# Fitting a minibinder to the loops of MsrB

The surface that this binder covers on bacterial peptide methionine sulfoxide reductase MsrB is made mostly of loops, with a few side chains supplied by strands. It mixes aromatic rings and a proline, which offer nonpolar packing, with arginines, aspartates and small polar residues, which offer hydrogen bonds and charge pairing.

The target sequence is: MRDTDEKVVKSDAEWRKELTPEQYAVTRKAATERPFTGEYLYNKEKGVYACVACGLPLFSSDTKFDSGSGWPSFWDVIETGNVELRQDNSHGMRRTEAVCARCGSHLGHLFNDGPREKTGQRYCINSASLKFHEGMDI

The starting design is a 69-residue helical minibinder: QPPPTYEELKKIVEYVRKLYSSRDSILNVLFEIAFGIADWEQNKNPEMTDEDLDRRFEELKQIFKEILQ

All structures here are predicted, and every verdict on binding comes from scoring their interfaces, so neither is a measurement.

In the starting model, the binder's N-terminal loop and first helix meet target Arg34, and that helix and the loop after it continue across target Phe36 and Asp66 to Gly68. The second helix supplies the broadest coverage, reaching from target Phe111 and Arg122 to Ala31 and Thr32. Each variant is made from the incumbent, the best design so far, and replaces it only by ranking higher. Substitutions always refer to the binder.

## The target loop from Thr32 to Pro35

What does p.Ile37Val, in the second helix, do to the design? It is predicted to be harmless, ranking about level with the incumbent, and is not kept. Isoleucine rests against target Pro35, and so does valine, which is shorter by one carbon. Either branched side chain seems able to cover the proline ring.

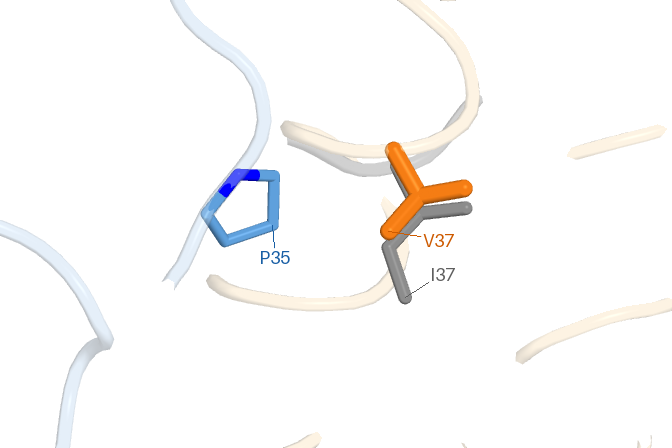
The p.Ile37Val site beside target Pro35, with the old side chain in gray, the new one in orange and the target in blue. Here and below, any dashes link polar atoms that lie close in one sampled model; the text follows the consensus of the predictions, so the two can differ.

How does p.Trp40Gln fare, a turn further along? This variant ranks lower. Glutamine still lies against target Arg34, as tryptophan does, but the salt bridge between that arginine and binder Glu8 disappears. A broad aromatic ring is a good partner for arginine's flat, charged end, and it may hold the side chain where Glu8 can reach it.

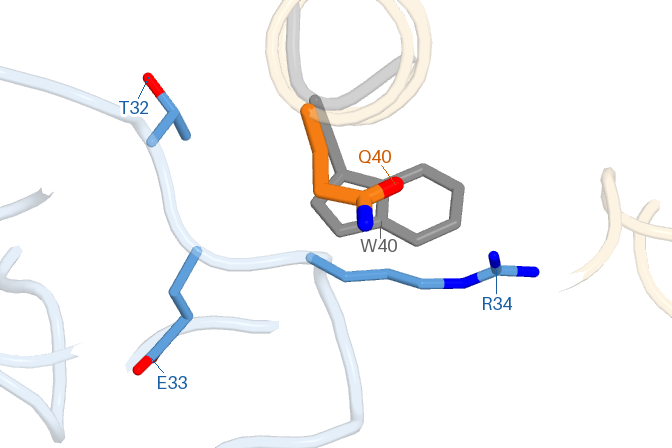
The p.Trp40Gln site with target Thr32, Glu33 and Arg34.

What happens with p.Gly36Ile, in the same helix? It is predicted to be very harmful. Glycine only grazes target Thr32, Pro35 and Trp71, and with isoleucine the binder cannot be placed reliably, so there are no new contacts to read. The likely explanation is that the helix passes too close to the target here to admit a bulky side chain.

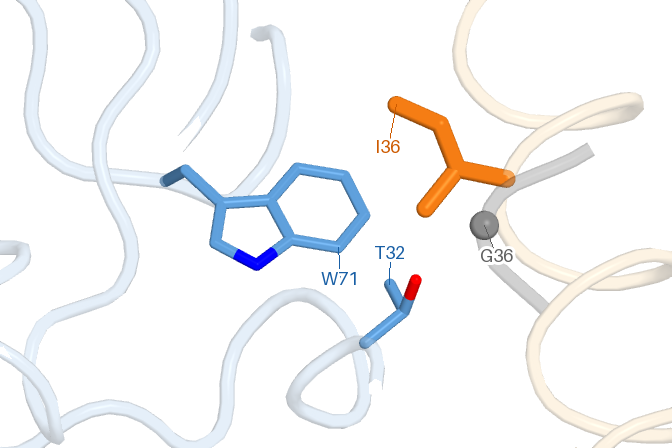
The p.Gly36Ile site with target Thr32 and Trp71.

## The first helix against target Phe36 and Asp66

Where does p.Tyr15Phe + p.Asn43Ser rank? It comes out lower than the incumbent. In the first helix, Tyr15 leans on target Phe36 and Gly68 and hydrogen-bonds to Asp66, while phenylalanine, lacking the hydroxyl, keeps only Phe36. In the second helix, serine gives up Asn43's contact with target Ala31. Binder Tyr20 also stops packing against target Ser67, and either substitution could be responsible for the drop.

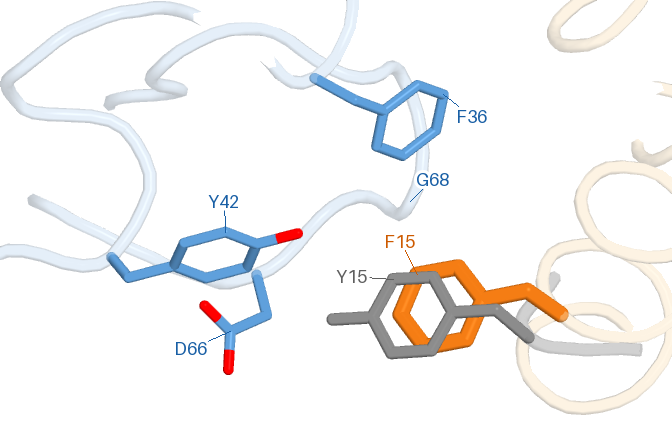
The p.Tyr15Phe site with target Phe36, Tyr42, Asp66 and Gly68.

And what of p.Gln1Asn + p.Tyr15Met? This pair is predicted to be harmful. At the N-terminus, the shorter asparagine only brushes target Arg34, where glutamine packs against it. Methionine retains target Phe36 but loses Gly68 and the bond to Asp66. Both replacements of Tyr15 thus shed the same contacts, which suggests that its hydroxyl matters, although neither is tested alone.

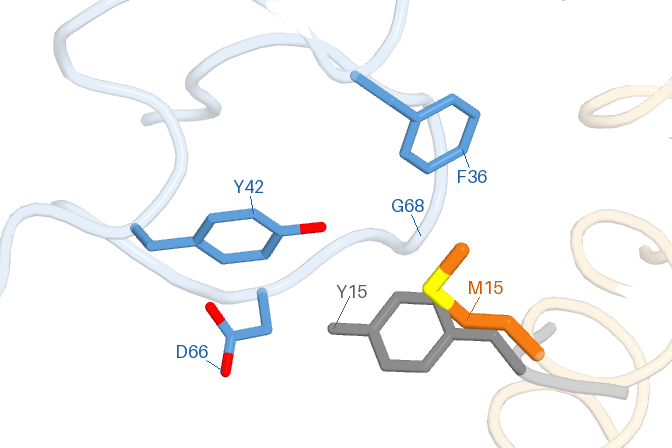
The p.Tyr15Met site with target Phe36, Tyr42, Asp66 and Gly68.

## Around target His91 and Arg95

What is the effect of p.Asp50Glu, in the third helix? The ranking hardly moves, and the starting design remains the incumbent. Aspartate scarcely reaches target His91, whereas the longer glutamate hydrogen-bonds to it. A bond at the edge of an interface may gain little, since water can satisfy the same groups.

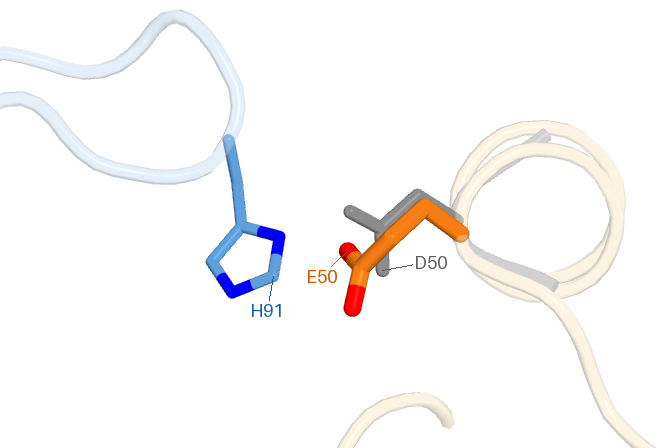
The p.Asp50Glu site with target His91.

How does the same exchange play out in the second helix, as p.Asp39Glu? It ranks higher, and the variant becomes the incumbent. Aspartate hydrogen-bonds to the side chain and backbone of target Thr32. Glutamate gives up the backbone bond, keeps the other, packs against that threonine and forms a salt bridge with target Arg95. Its extra reach plausibly helps in this setting by bringing the negative charge up to the arginine.

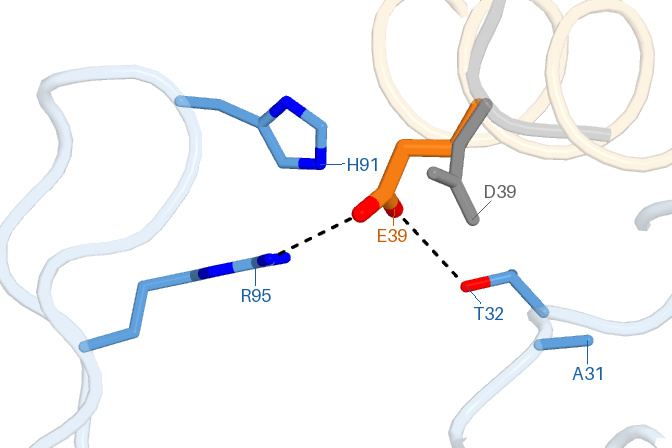
The p.Asp39Glu site with target Ala31, Thr32, His91 and Arg95.

## From target Ser69 across to His91

What follows from p.Val29Ile, earlier in the second helix? The substitution is predicted to be helpful and is carried forward alongside Glu39. In the incumbent, valine sits against target Gly68, whereas isoleucine settles on Ser69. Binder Tyr15 also gains packing with target Asp66, and binder Glu32 with target Trp71, so the added carbon may improve how the neighboring residues are seated.

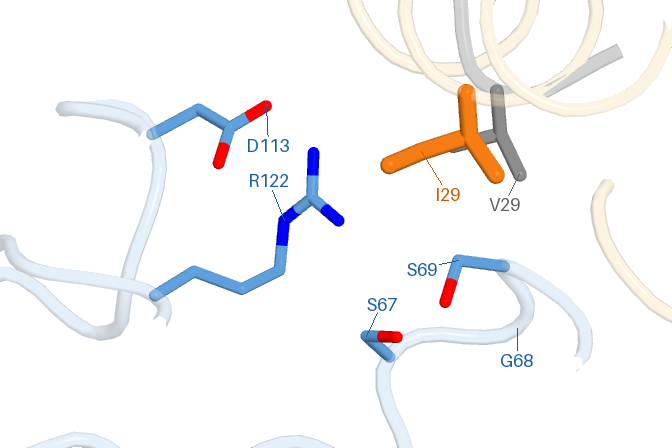
The p.Val29Ile site with target Ser67, Gly68, Ser69, Asp113 and Arg122.

How does p.Glu39Asp + p.Ile63Lys compare? It ranks about the same, so the incumbent stays. Aspartate still hydrogen-bonds to target Thr32 but loses the packing there and the bridge to Arg95, and binder Asn43 loses its bond to the Thr32 backbone. Position 63, in the third helix, has no lasting target contact with either residue. These contacts do not explain the tie: lysine may compensate, or glutamate's advantage may depend on the surrounding sequence.

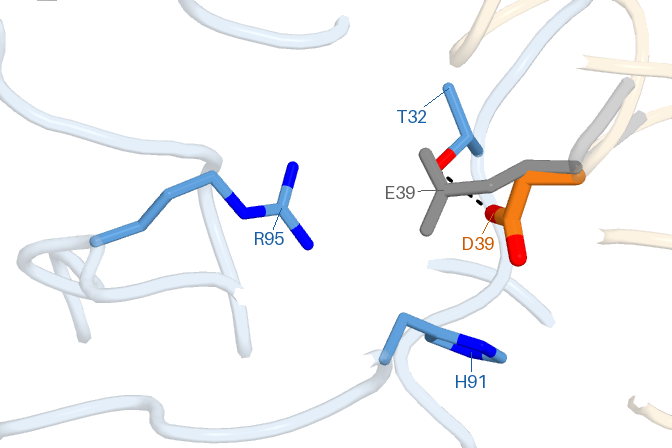
The p.Glu39Asp site with target Thr32, His91 and Arg95.

What does p.Leu53Ile bring to the third helix? It is predicted to be harmless but is not adopted. Leucine just skims target His91, and isoleucine packs against it. As at binder position 50, closer contact with this histidine does not lift the ranking.

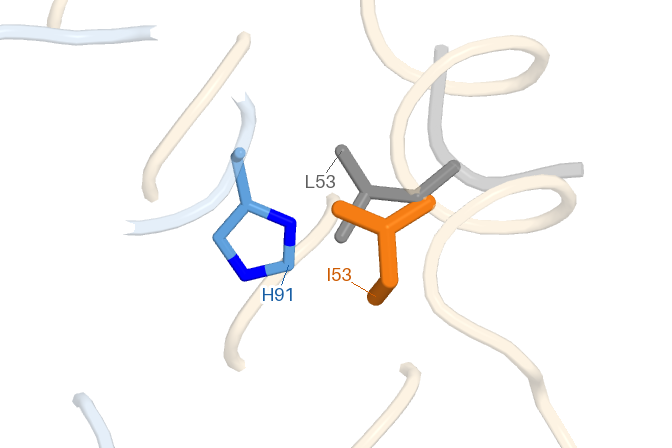
The p.Leu53Ile site with target His91.

## Target Pro35 and its neighbors

Which way, if any, does p.Gln1Thr + p.Ile33Leu move the design? It ranks lower. Threonine preserves the N-terminal contact with target Arg34. In the second helix, leucine keeps isoleucine's partners, target Phe36 and Ser69, and adds Pro35 and Trp71, while binder Val16 and Leu53 pick up target Gly68 and His91, respectively. However, packing is lost between binder Glu32 and target Trp71, and between binder Glu39 and target Thr32. Leucine's different branching may shift the helix, though its effect cannot be separated from threonine's.

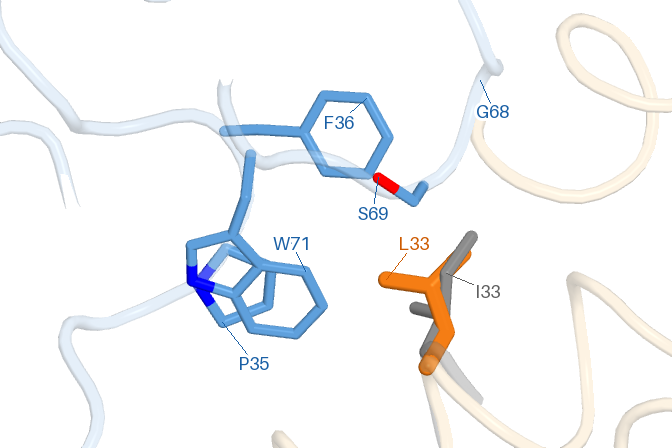
The p.Ile33Leu site with target Pro35, Phe36, Gly68, Ser69 and Trp71.

How does p.Ile37Val behave now that the binder carries Ile29 and Glu39? Once more it is predicted to be harmless, and isoleucine stays. Both residues still meet target Pro35, supporting the idea that the extra carbon is dispensable here.

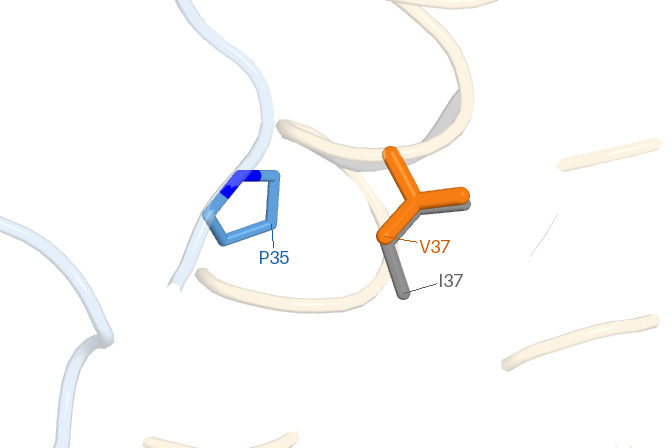
The p.Ile37Val site with target Pro35.

## The third helix beyond the contact surface

What comes of p.Lys65Leu, near the binder's C-terminus? The variant ranks alongside the incumbent and is left behind. Neither lysine nor leucine keeps up a contact with the target, which probably explains why trading a charge for a nonpolar group matters so little.

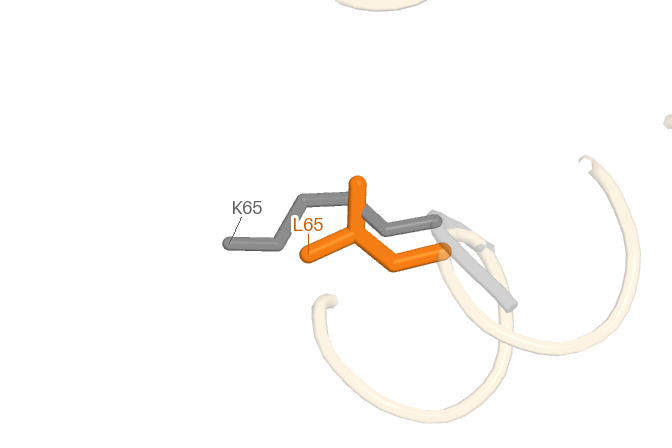
The p.Lys65Leu site, with no target residue near enough to be drawn.

## The second helix and its flanking loops

What is the result of p.Glu32Gln + p.Phe35Leu, both in the second helix? Together they are predicted to be helpful, and both enter the incumbent. Glu32 packs against target Trp71 and Phe111 and forms a salt bridge with Arg122. Glutamine loses Trp71, keeps Phe111 and hydrogen-bonds to both Asp113 and Arg122. An amide can donate and accept hydrogen bonds, so it may suit this mixed-charge spot better than a carboxylate, which would repel the aspartate.

Leucine, meanwhile, retains phenylalanine's contacts with target Met93 and Arg95 but lets go of His91, which binder Leu53 now packs against. This variant alone cannot show which substitution earns the gain.

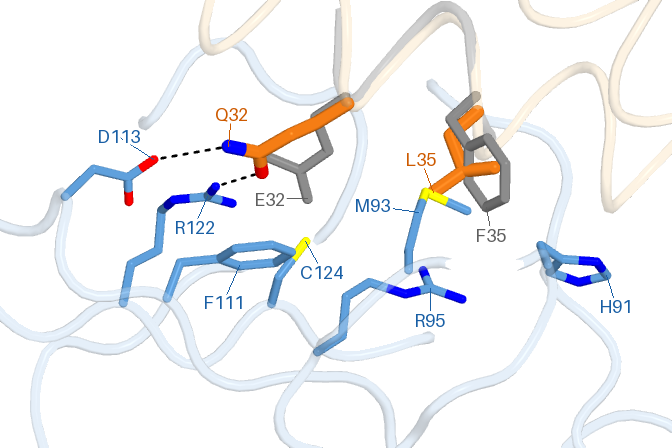
The p.Glu32Gln + p.Phe35Leu sites with target His91, Met93, Arg95, Phe111, Asp113, Arg122 and Cys124.

How does the design respond to p.Tyr20Thr + p.Trp40Gln? It ranks far lower. Tyr20, in the loop after the first helix, lies against target Ser67 and hydrogen-bonds to its backbone, while the short threonine holds no stable contact. Trp40 by now covers target Glu33 and Arg34, and glutamine keeps only the latter. Binder Ile29 also comes away from target Ser69. Since p.Trp40Gln alone ranks lower in the starting design, it probably contributes, and losing the tyrosine may deepen the fall.

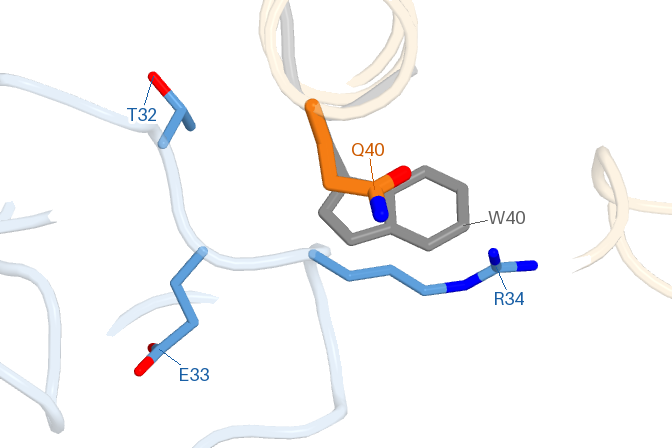
The p.Trp40Gln site with target Thr32, Glu33 and Arg34.

What happens when p.Leu35Phe restores the ring in the second helix? The substitution is predicted to be harmless, and the incumbent keeps leucine. Phenylalanine regains target His91 while holding Met93 and Arg95. Because either residue serves about equally well beside Gln32, the earlier gain most likely comes from p.Glu32Gln.

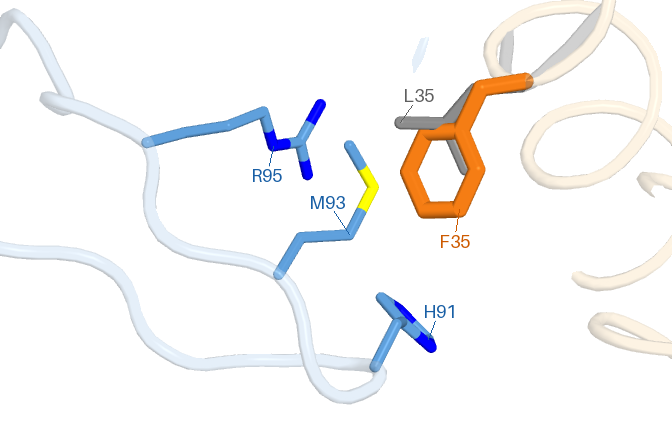
The p.Leu35Phe site with target His91, Met93 and Arg95.

## The interface as a whole

The best design carries p.Val29Ile + p.Glu32Gln + p.Phe35Leu + p.Asp39Glu. It ranks far higher than the start, and its interface is predicted with confidence.

Its sequence is: QPPPTYEELKKIVEYVRKLYSSRDSILNILFQIALGIAEWEQNKNPEMTDEDLDRRFEELKQIFKEILQ

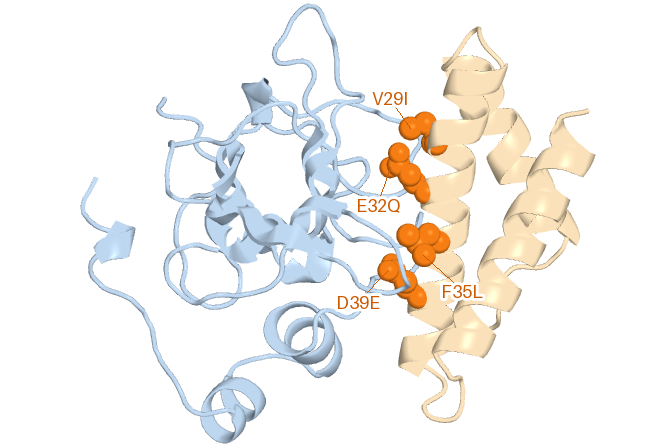
The whole final complex, with the target in pale blue, the binder in pale orange and the side chains that differ from the start as orange spheres.

The predictions favor a binder whose second helix carries most of the interface. They prefer isoleucine at position 29 against target Ser69 and a neutral amide at 32 between target Asp113 and Arg122. Glutamate at 39 spans target Thr32 and Arg95, although its advantage may depend on context. Position 36 is best left as glycine, and 40 as tryptophan against target Arg34. There is more freedom at 35, where leucine or phenylalanine covers target Met93, and at 37, where isoleucine or valine covers target Pro35.

On the evidence of paired substitutions only, the predictions also favor keeping binder Ile33 against target Phe36, and tyrosines at 15 and 20 for hydrogen bonds to target Asp66 and Ser67. They offer little reward for extra contact with target His91 or for the third-helix changes tried. What they argue against is bulk at binder position 36 and the loss of the tryptophan and tyrosines that lie on the target's loops.